Researcher: The target is a glutaredoxin domain-containing protein from Chloroflexota: MPNTEQPPADGVAIVYTHPTCGYCVLLKEDLSKDQIEYREIDVSKEPEKWSEVERLSGGDKITPVMVTATGEVEIGYKGIGCNYG

The starting binder is a nanobody: QVQLQESGGGLVAAGGSLRLSCAASGNIDNLLAMGWYRQAPGKERELVASIYGNGRTDYADSVKGRFTISRDNAKNTVYLAMASLKPEDTAVYYCAAEFARFDPYNPASAYLEDYWGQGTQVTVSS

The two are predicted to dock like this:
């Protein structure tokens, strides 16, 4: 079963990213190609957001993590991401 | 560079079984998925089964319940167990693998690489 969360208030997906992670780049390219609107939260610029990433991922400092417009949580790019610790 | 080596194809009677193997070697870092495609004469190449780095699997509707994909991480090898084979399963079966490639000093240059095996013929006789 997919992991779920409250949908974002404005119906726009949220993507937690890190600038050193190529999987984040690949995910953003796919979202743009599919014309999916999203807000990016760069955890290198907002380190306090790591706690939210860990909550969504079940304890991992992993990027990318996306909360879709409907509240589904997707961890990694095709299930694989960068681990920071 | 990645090399994919398929084996296990052949001729089998309807209702029979075969097991295909595909071993990956070379630069196998950042594997996203491995899987099997098939192409019968006059038809487009179609996905048969795939397995992702996190273990998730996908199957074509036409093979669900009859085919099983699995992976041996220690050998970087995927297997396709094919049971209850039908003449319409006759095709050249290709192993495929998808990798993410990025430079940690320039991850904005990230891209996908796809590799294909040479194909192995599976023929199911009635």
């Amino acid at each position: 079963m997919p992991n779920t969360e409250q949908p974002p208030a404005d119906g726009v997906a949220i993507v937690y990213t890190h600038p050193t992670c190529g999987y984040c780049v690949l995910l953003k390219e796919d979202l743009s190609k599919d014309q999916i609107e999203y807000r990016e939260i760069d955890v290198s610029k907002e380190p306090e957001k790591w706690s939210e990433v860990e909550r969504l991922s079940g304890g991992d400092k992993i990027t990318p993590v996306m909360v879709t417009a409907t509240g589904e949580v997707e961890i990694g790019y095709k299930g694989i991401g960068c681990n920071y610790g | 560079q990645v090399q994919l080596q398929e084996s296990g194809g052949g001729l089998v009677a309807a209702g029979g079984s075969l097991r295909l193997s595909c071993a990956a070697s070379g630069n196998i870092d950042n594997l996203l998925a491995m899987g099997w495609y098939r192409q019968a004469p006059g038809k487009e190449r179609e996905l048969v089964a795939s397995i992702y780095g996190n273990g998730r699997t996908d199957y074509a509707d036409s093979v669900k319940g009859r085919f099983t994909i699995s992976r041996d991480n220690a050998k970087n090898t995927v297997y396709l167990a094919m049971a209850s084979l039908k003449p319409e399963d006759t095709a050249v079966y290709y192993c495929a693998a998808e990798f993410a490639r990025f430079d940690p000093y320039n991850p904005a240059s990230a891209y996908l690489e796809d590799y294909w095996g040479q194909g192995t013929q599976v023929t199911v006789s009635s």

How does it sit?

Modeller: The complexes and binding outcomes are all computed, not measured. Numbering is sequential along each chain, with no antibody scheme.

In the binder's CDR1 loop, N30 hydrogen-bonds to target Y23, and L32 lies against target Y23, Y77 and I80. In CDR2, Y52 and N54 meet target K78 and G79. In CDR3, E98 forms a salt bridge with target K78, P107 rests on target T20, and A100, F102, A110 and L112 cover the target's helical residues G22, Y23, V25 and L26.

Researcher: Is the binder edit F102Y predicted to strengthen or weaken binding?

Modeller: To weaken it. Phenylalanine contacts target G22 and Y23, whereas tyrosine keeps only G22. Accommodating the hydroxyl may shift the ring away from its aromatic partner.

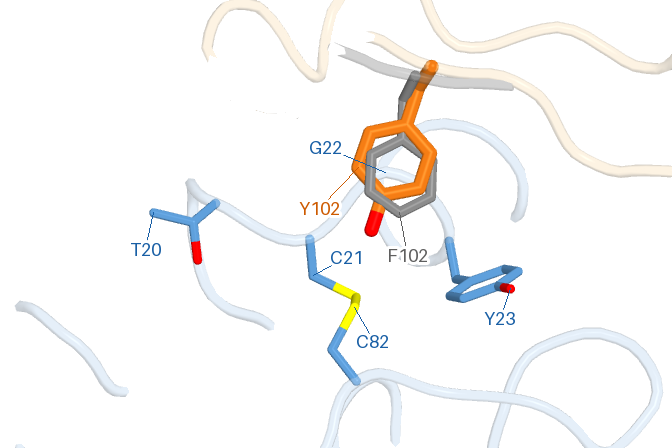
F102Y beside target T20, C21, G22, Y23 and C82, with the old side chain gray, the new one orange and target residues blue. Throughout, dashed lines are the polar contacts of just the one model drawn; the text follows the consensus of the predictions, so the two can differ.

Researcher: If D114T were the only difference from the parent sequence, would binding remain the same?

Modeller: Yes, about the same in the prediction. Neither residue makes a lasting target contact from this CDR3 position, so the charge seems dispensable.

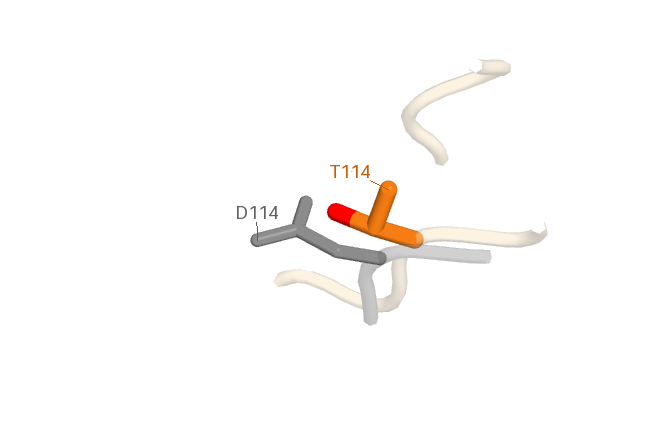
D114T, with no target residue close enough to draw.

Researcher: How does G53P rank against the parent sequence?

Modeller: Their predicted binding looks equivalent. Glycine in CDR2 grazes target I80, while proline grazes target K78. Binder L32 loses target Y23 at no evident cost.

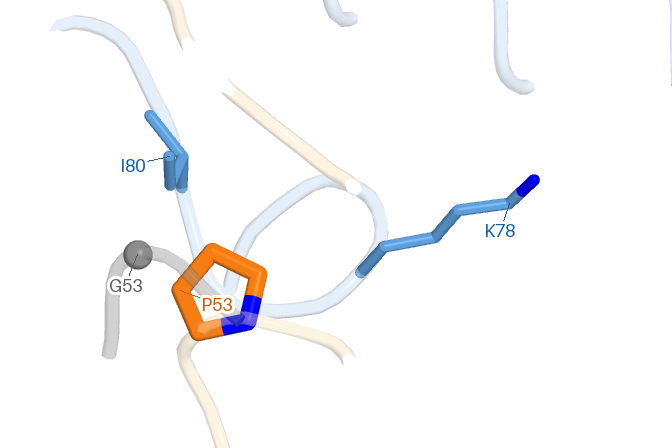
G53P near target K78 and I80.

Researcher: Characterise the outcome of P107Y.

Modeller: Predicted binding is impaired. Proline sits against target T20, but tyrosine only skims T20, C21 and G22. Binder A110 also loses target V25, suggesting that the disturbance spreads along CDR3.

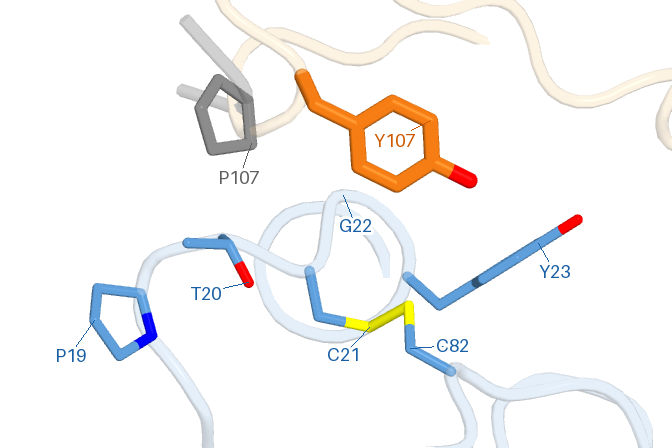
P107Y with target P19 through Y23 and C82.

Researcher: Is P107E favourable?

Modeller: No, it is predicted to be unfavourable. Glutamate makes a backbone-to-backbone hydrogen bond with target G22, and binder A108 takes over target T20, but binder A110 again loses target V25. The bond apparently cannot compensate for losing proline's fit.

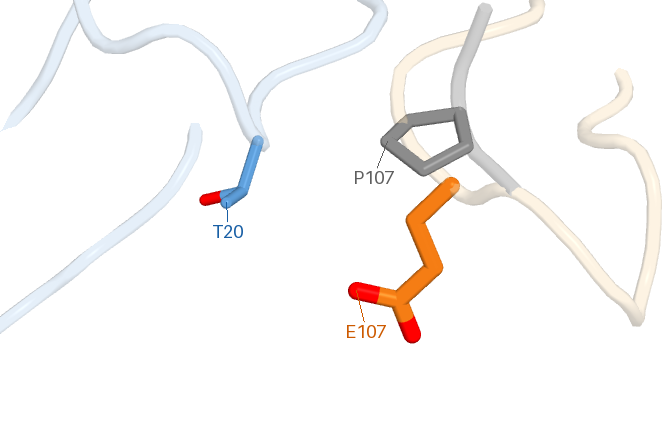
P107E near target T20, with the old binder laid onto the new pose.

Researcher: Is the L32N design a stronger binder or a weaker one?

Modeller: A far weaker one, by prediction. Leucine nestles among target Y23, Y77 and I80; with asparagine, the binder has no reliable placement. A polar amide probably suits this hydrophobic patch poorly.

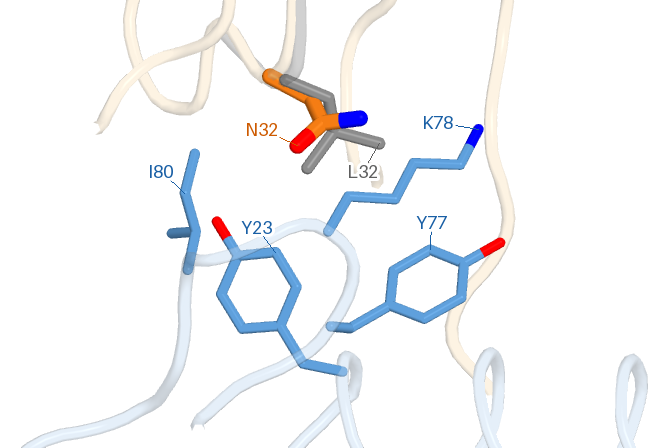
L32N laid onto the earlier design's pose, with target Y23, Y77, K78 and I80.

Researcher: Should Y111N strengthen or weaken binding?

Modeller: It is predicted to weaken it. This CDR3 tyrosine only brushes target L26, yet its replacement leaves the pose uncertain. That slight contact does not explain the loss.

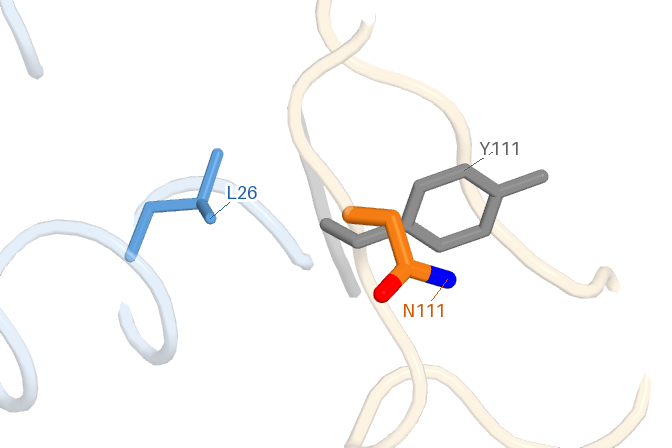
Y111N near target L26.

Researcher: With A100L alone, would binding stay the same?

Modeller: No, computed binding falls sharply. Alanine fits against target Y23, while the leucine design finds no convincing arrangement. There may be room for little beyond a methyl group.

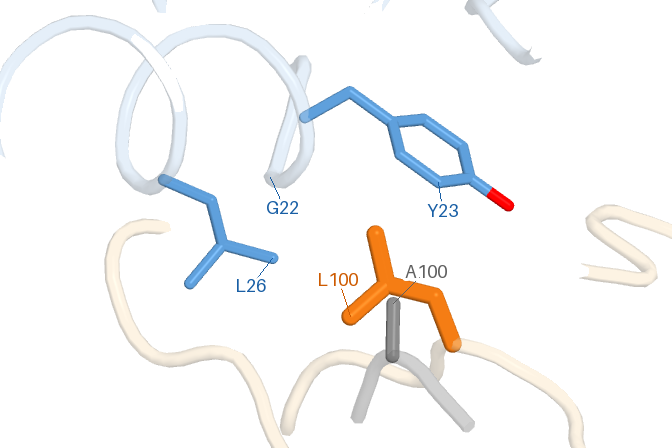
A100L with target G22, Y23 and L26.

Researcher: Which binds more strongly, L112G or the parent sequence?

Modeller: The parent sequence, by a wide predicted margin. Leucine leans on target L26, and with glycine the complex is poorly defined. Removing the side chain probably sacrifices packing and loosens CDR3.

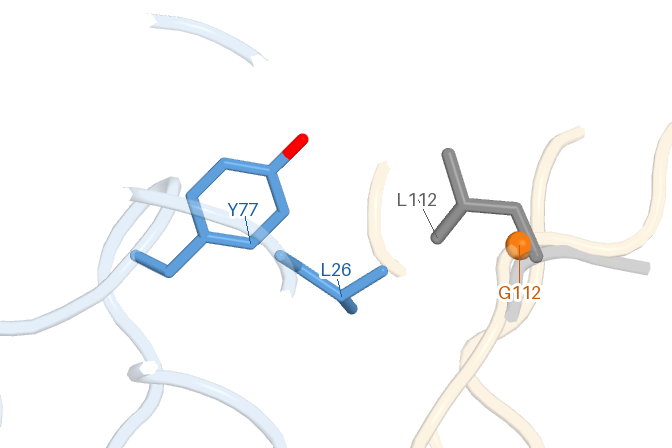
L112G beside target L26 and Y77.

Researcher: What is the outcome of A100V?

Modeller: Impaired binding in the prediction, though less severely than with leucine. Alanine's fit against target Y23 again gives way to an uncertain pose, suggesting that even valine is too bulky.

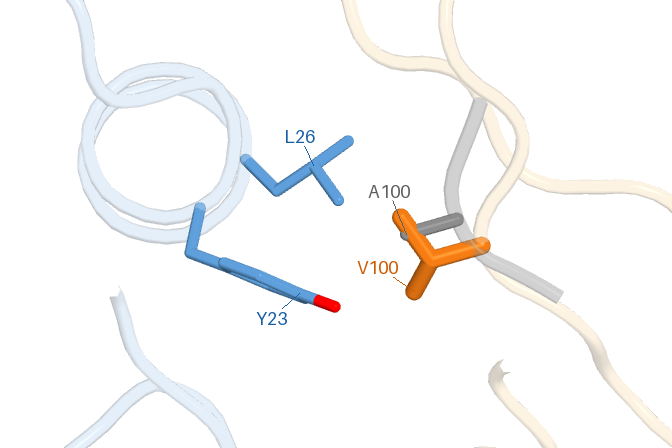
A100V with target Y23 and L26.

Researcher: Is P107F a favourable edit?

Modeller: No, it is modelled as unfavourable. Proline's packing against target T20 becomes glancing contact with T20 and G22, and binder A110 loses target V25. Both aromatic and acidic replacements lose that contact, so proline's constrained backbone may shape the loop.

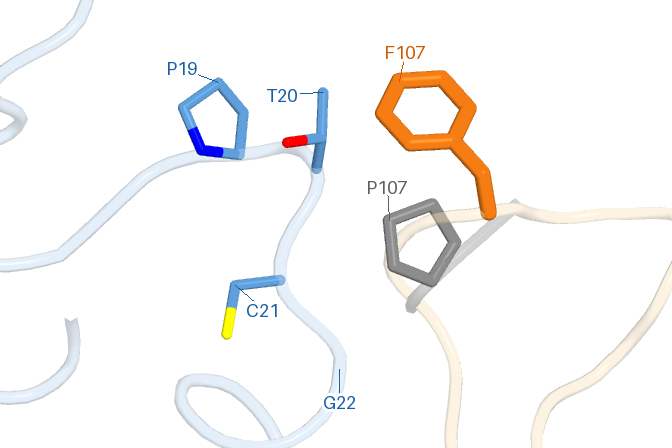
P107F with target P19, T20, C21 and G22.

Researcher: Does E98R make a stronger or weaker binder?

Modeller: A much weaker one is predicted. Glutamate pairs with target K78, whereas arginine yields no dependable pose. Reversing the charge likely turns attraction into repulsion.

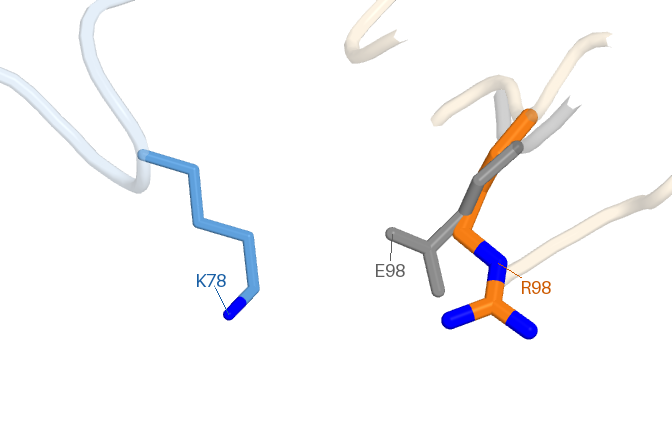
E98R beside target K78.

Researcher: Is L112E expected to strengthen or weaken binding?

Modeller: Neither; predicted binding stays about the same. Glutamate retains leucine's contact with target L26, hydrogen-bonds to target Y77 and forms a salt bridge with target K78, while binder F102 gains target C21. Repulsion from nearby target D30 and the cost of shedding water may offset those gains. The starting design remains the parent sequence.

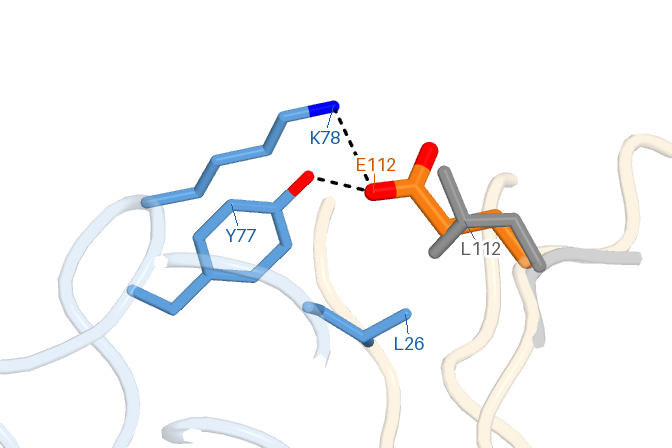
L112E with target L26, Y77 and K78.

Researcher: Would Y52Q alone leave binding the same?

Modeller: No, predicted binding increases, and this design becomes the parent sequence. Glutamine lies against target K78, as tyrosine does. Binder L32 and N54 now also meet that lysine, and binder R56 reaches target E74. In exchange, binder L32, P107 and A110 lose target Y23, T20 and V25, respectively. The slimmer, flexible side chain may let the binder settle around the lysine.

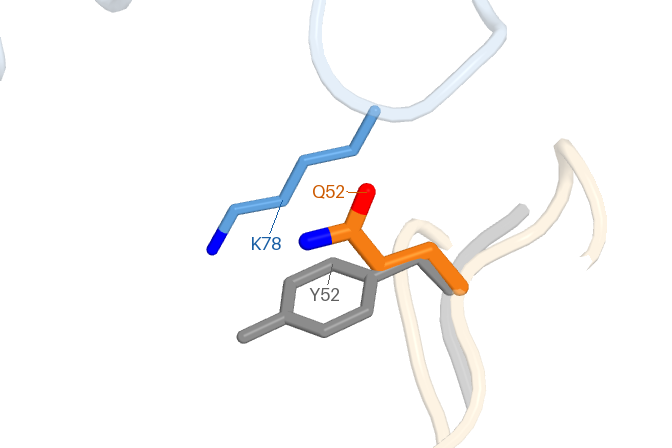
Y52Q beside target K78, with the old binder laid onto the new pose.

Researcher: Rank L31A against that parent sequence.

Modeller: The new design is predicted to bind more strongly, so L31A is carried forward with Y52Q. Either residue merely brushes target I80, so the benefit looks indirect. Binder G53 and N54 gain backbone hydrogen bonds to the backbone of target K78, and binder L32 regains target Y23. Binder N30 loses its hydrogen bond to that tyrosine, while binder R56 and A108 part from target E74 and T20. Less bulk in CDR1 may help the neighbouring loop align.

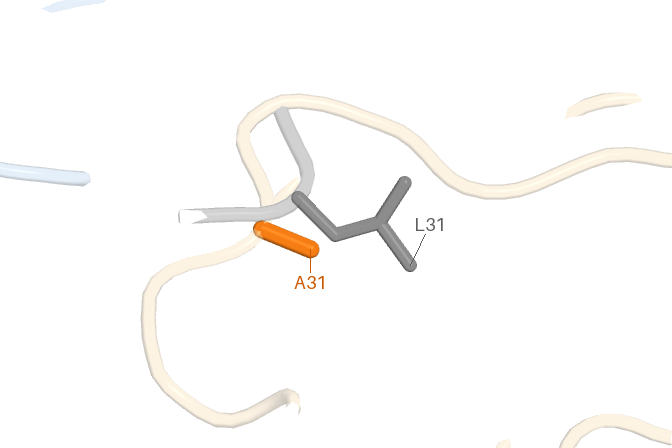
L31A, with no target residue near enough to show.

Researcher: How would you characterise F102P?

Modeller: Predicted binding is greatly impaired. In the current parent sequence, phenylalanine covers target C21, G22, Y23 and C82, while proline holds no steady contact. It lacks the aromatic ring's reach and may also distort the loop.

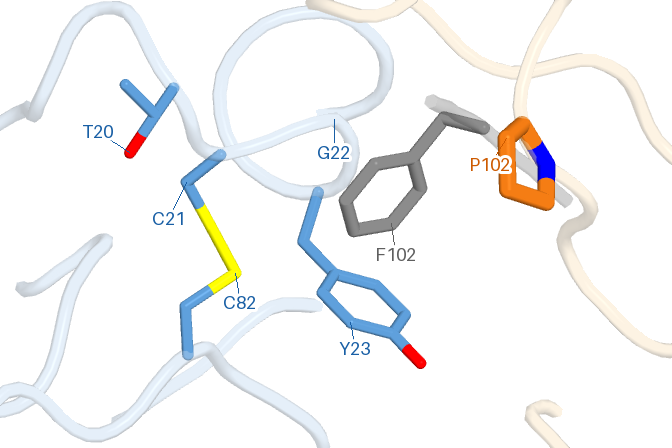
F102P with target T20 through Y23 and C82.

Researcher: Is F102W favourable for binding?

Modeller: Yes, the prediction is favourable, and the edit joins the parent sequence. Tryptophan keeps phenylalanine's contacts with target C21, G22, Y23 and C82, and binder A110 recovers target V25. The broader ring system plausibly covers the same patch more fully.

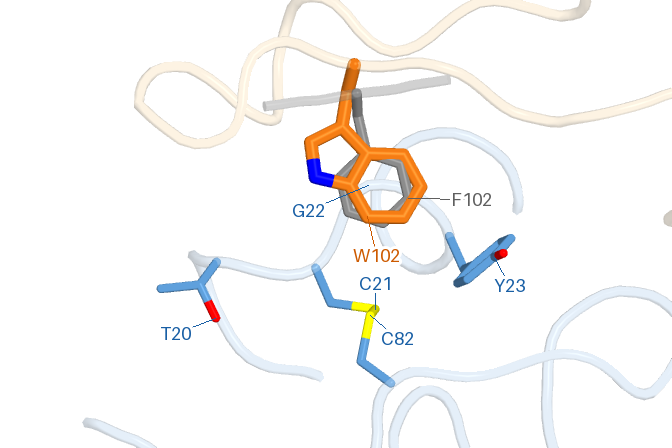
F102W with target T20 through Y23 and C82.

Researcher: Is the L32I design stronger or weaker?

Modeller: Neither; it is predicted to bind equivalently, so leucine stays. Both isomers contact target Y23, Y77, K78 and I80, consistent with a need for hydrophobic bulk. Binder E98 loses its salt bridge to target K78 without an evident penalty.

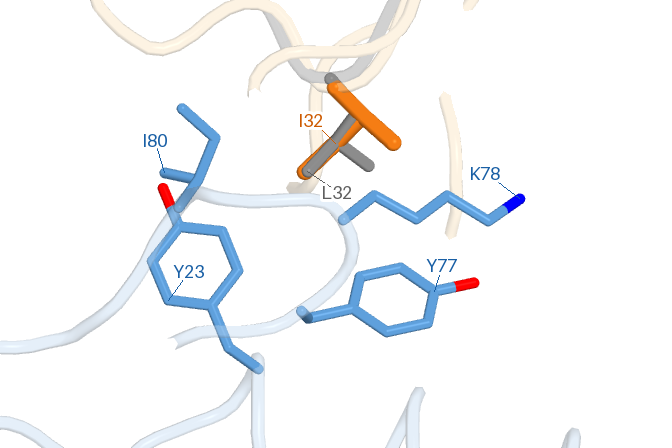
L32I with target Y23, Y77, K78 and I80.

Researcher: Which design is best overall?

Modeller: The one combining Y52Q, L31A and F102W. Its interface is modelled with confidence, and its predicted binding is far better than the starting design's.

Its sequence is: QVQLQESGGGLVAAGGSLRLSCAASGNIDNALAMGWYRQAPGKERELVASIQGNGRTDYADSVKGRFTISRDNAKNTVYLAMASLKPEDTAVYYCAAEFARWDPYNPASAYLEDYWGQGTQVTVSS

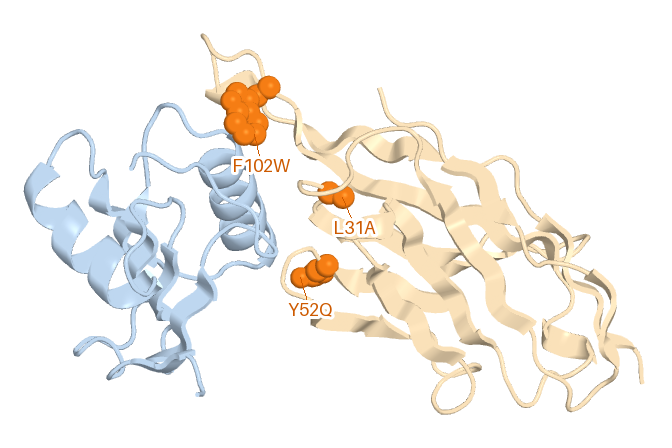
The final complex, with the target pale blue, the binder pale orange and the side chains changed by L31A, Y52Q and F102W as orange spheres.

Researcher: What does this target want from a binder?

Modeller: The predictions favour close nonpolar packing around target Y23. On the binder, that means leucine or isoleucine at 32, a small alanine at 100 and a broad aromatic at 102, with tryptophan the best tried. Binder P107 suits target T20, and binder A110 fits against the helix. Position 112 needs a side chain that reaches target L26, as both leucine and glutamate do.

Around target K78, they favour binder glutamine at 52, backbone hydrogen bonds from 53 and 54, and glutamate over arginine at 98. Alanine at 31 appears to help this arrangement despite hardly meeting the target.

On the binder, they argue against a polar amide at 32, positive charge at 98, extra bulk at 100, tyrosine or proline at 102, replacing P107, asparagine at 111 and glycine at 112.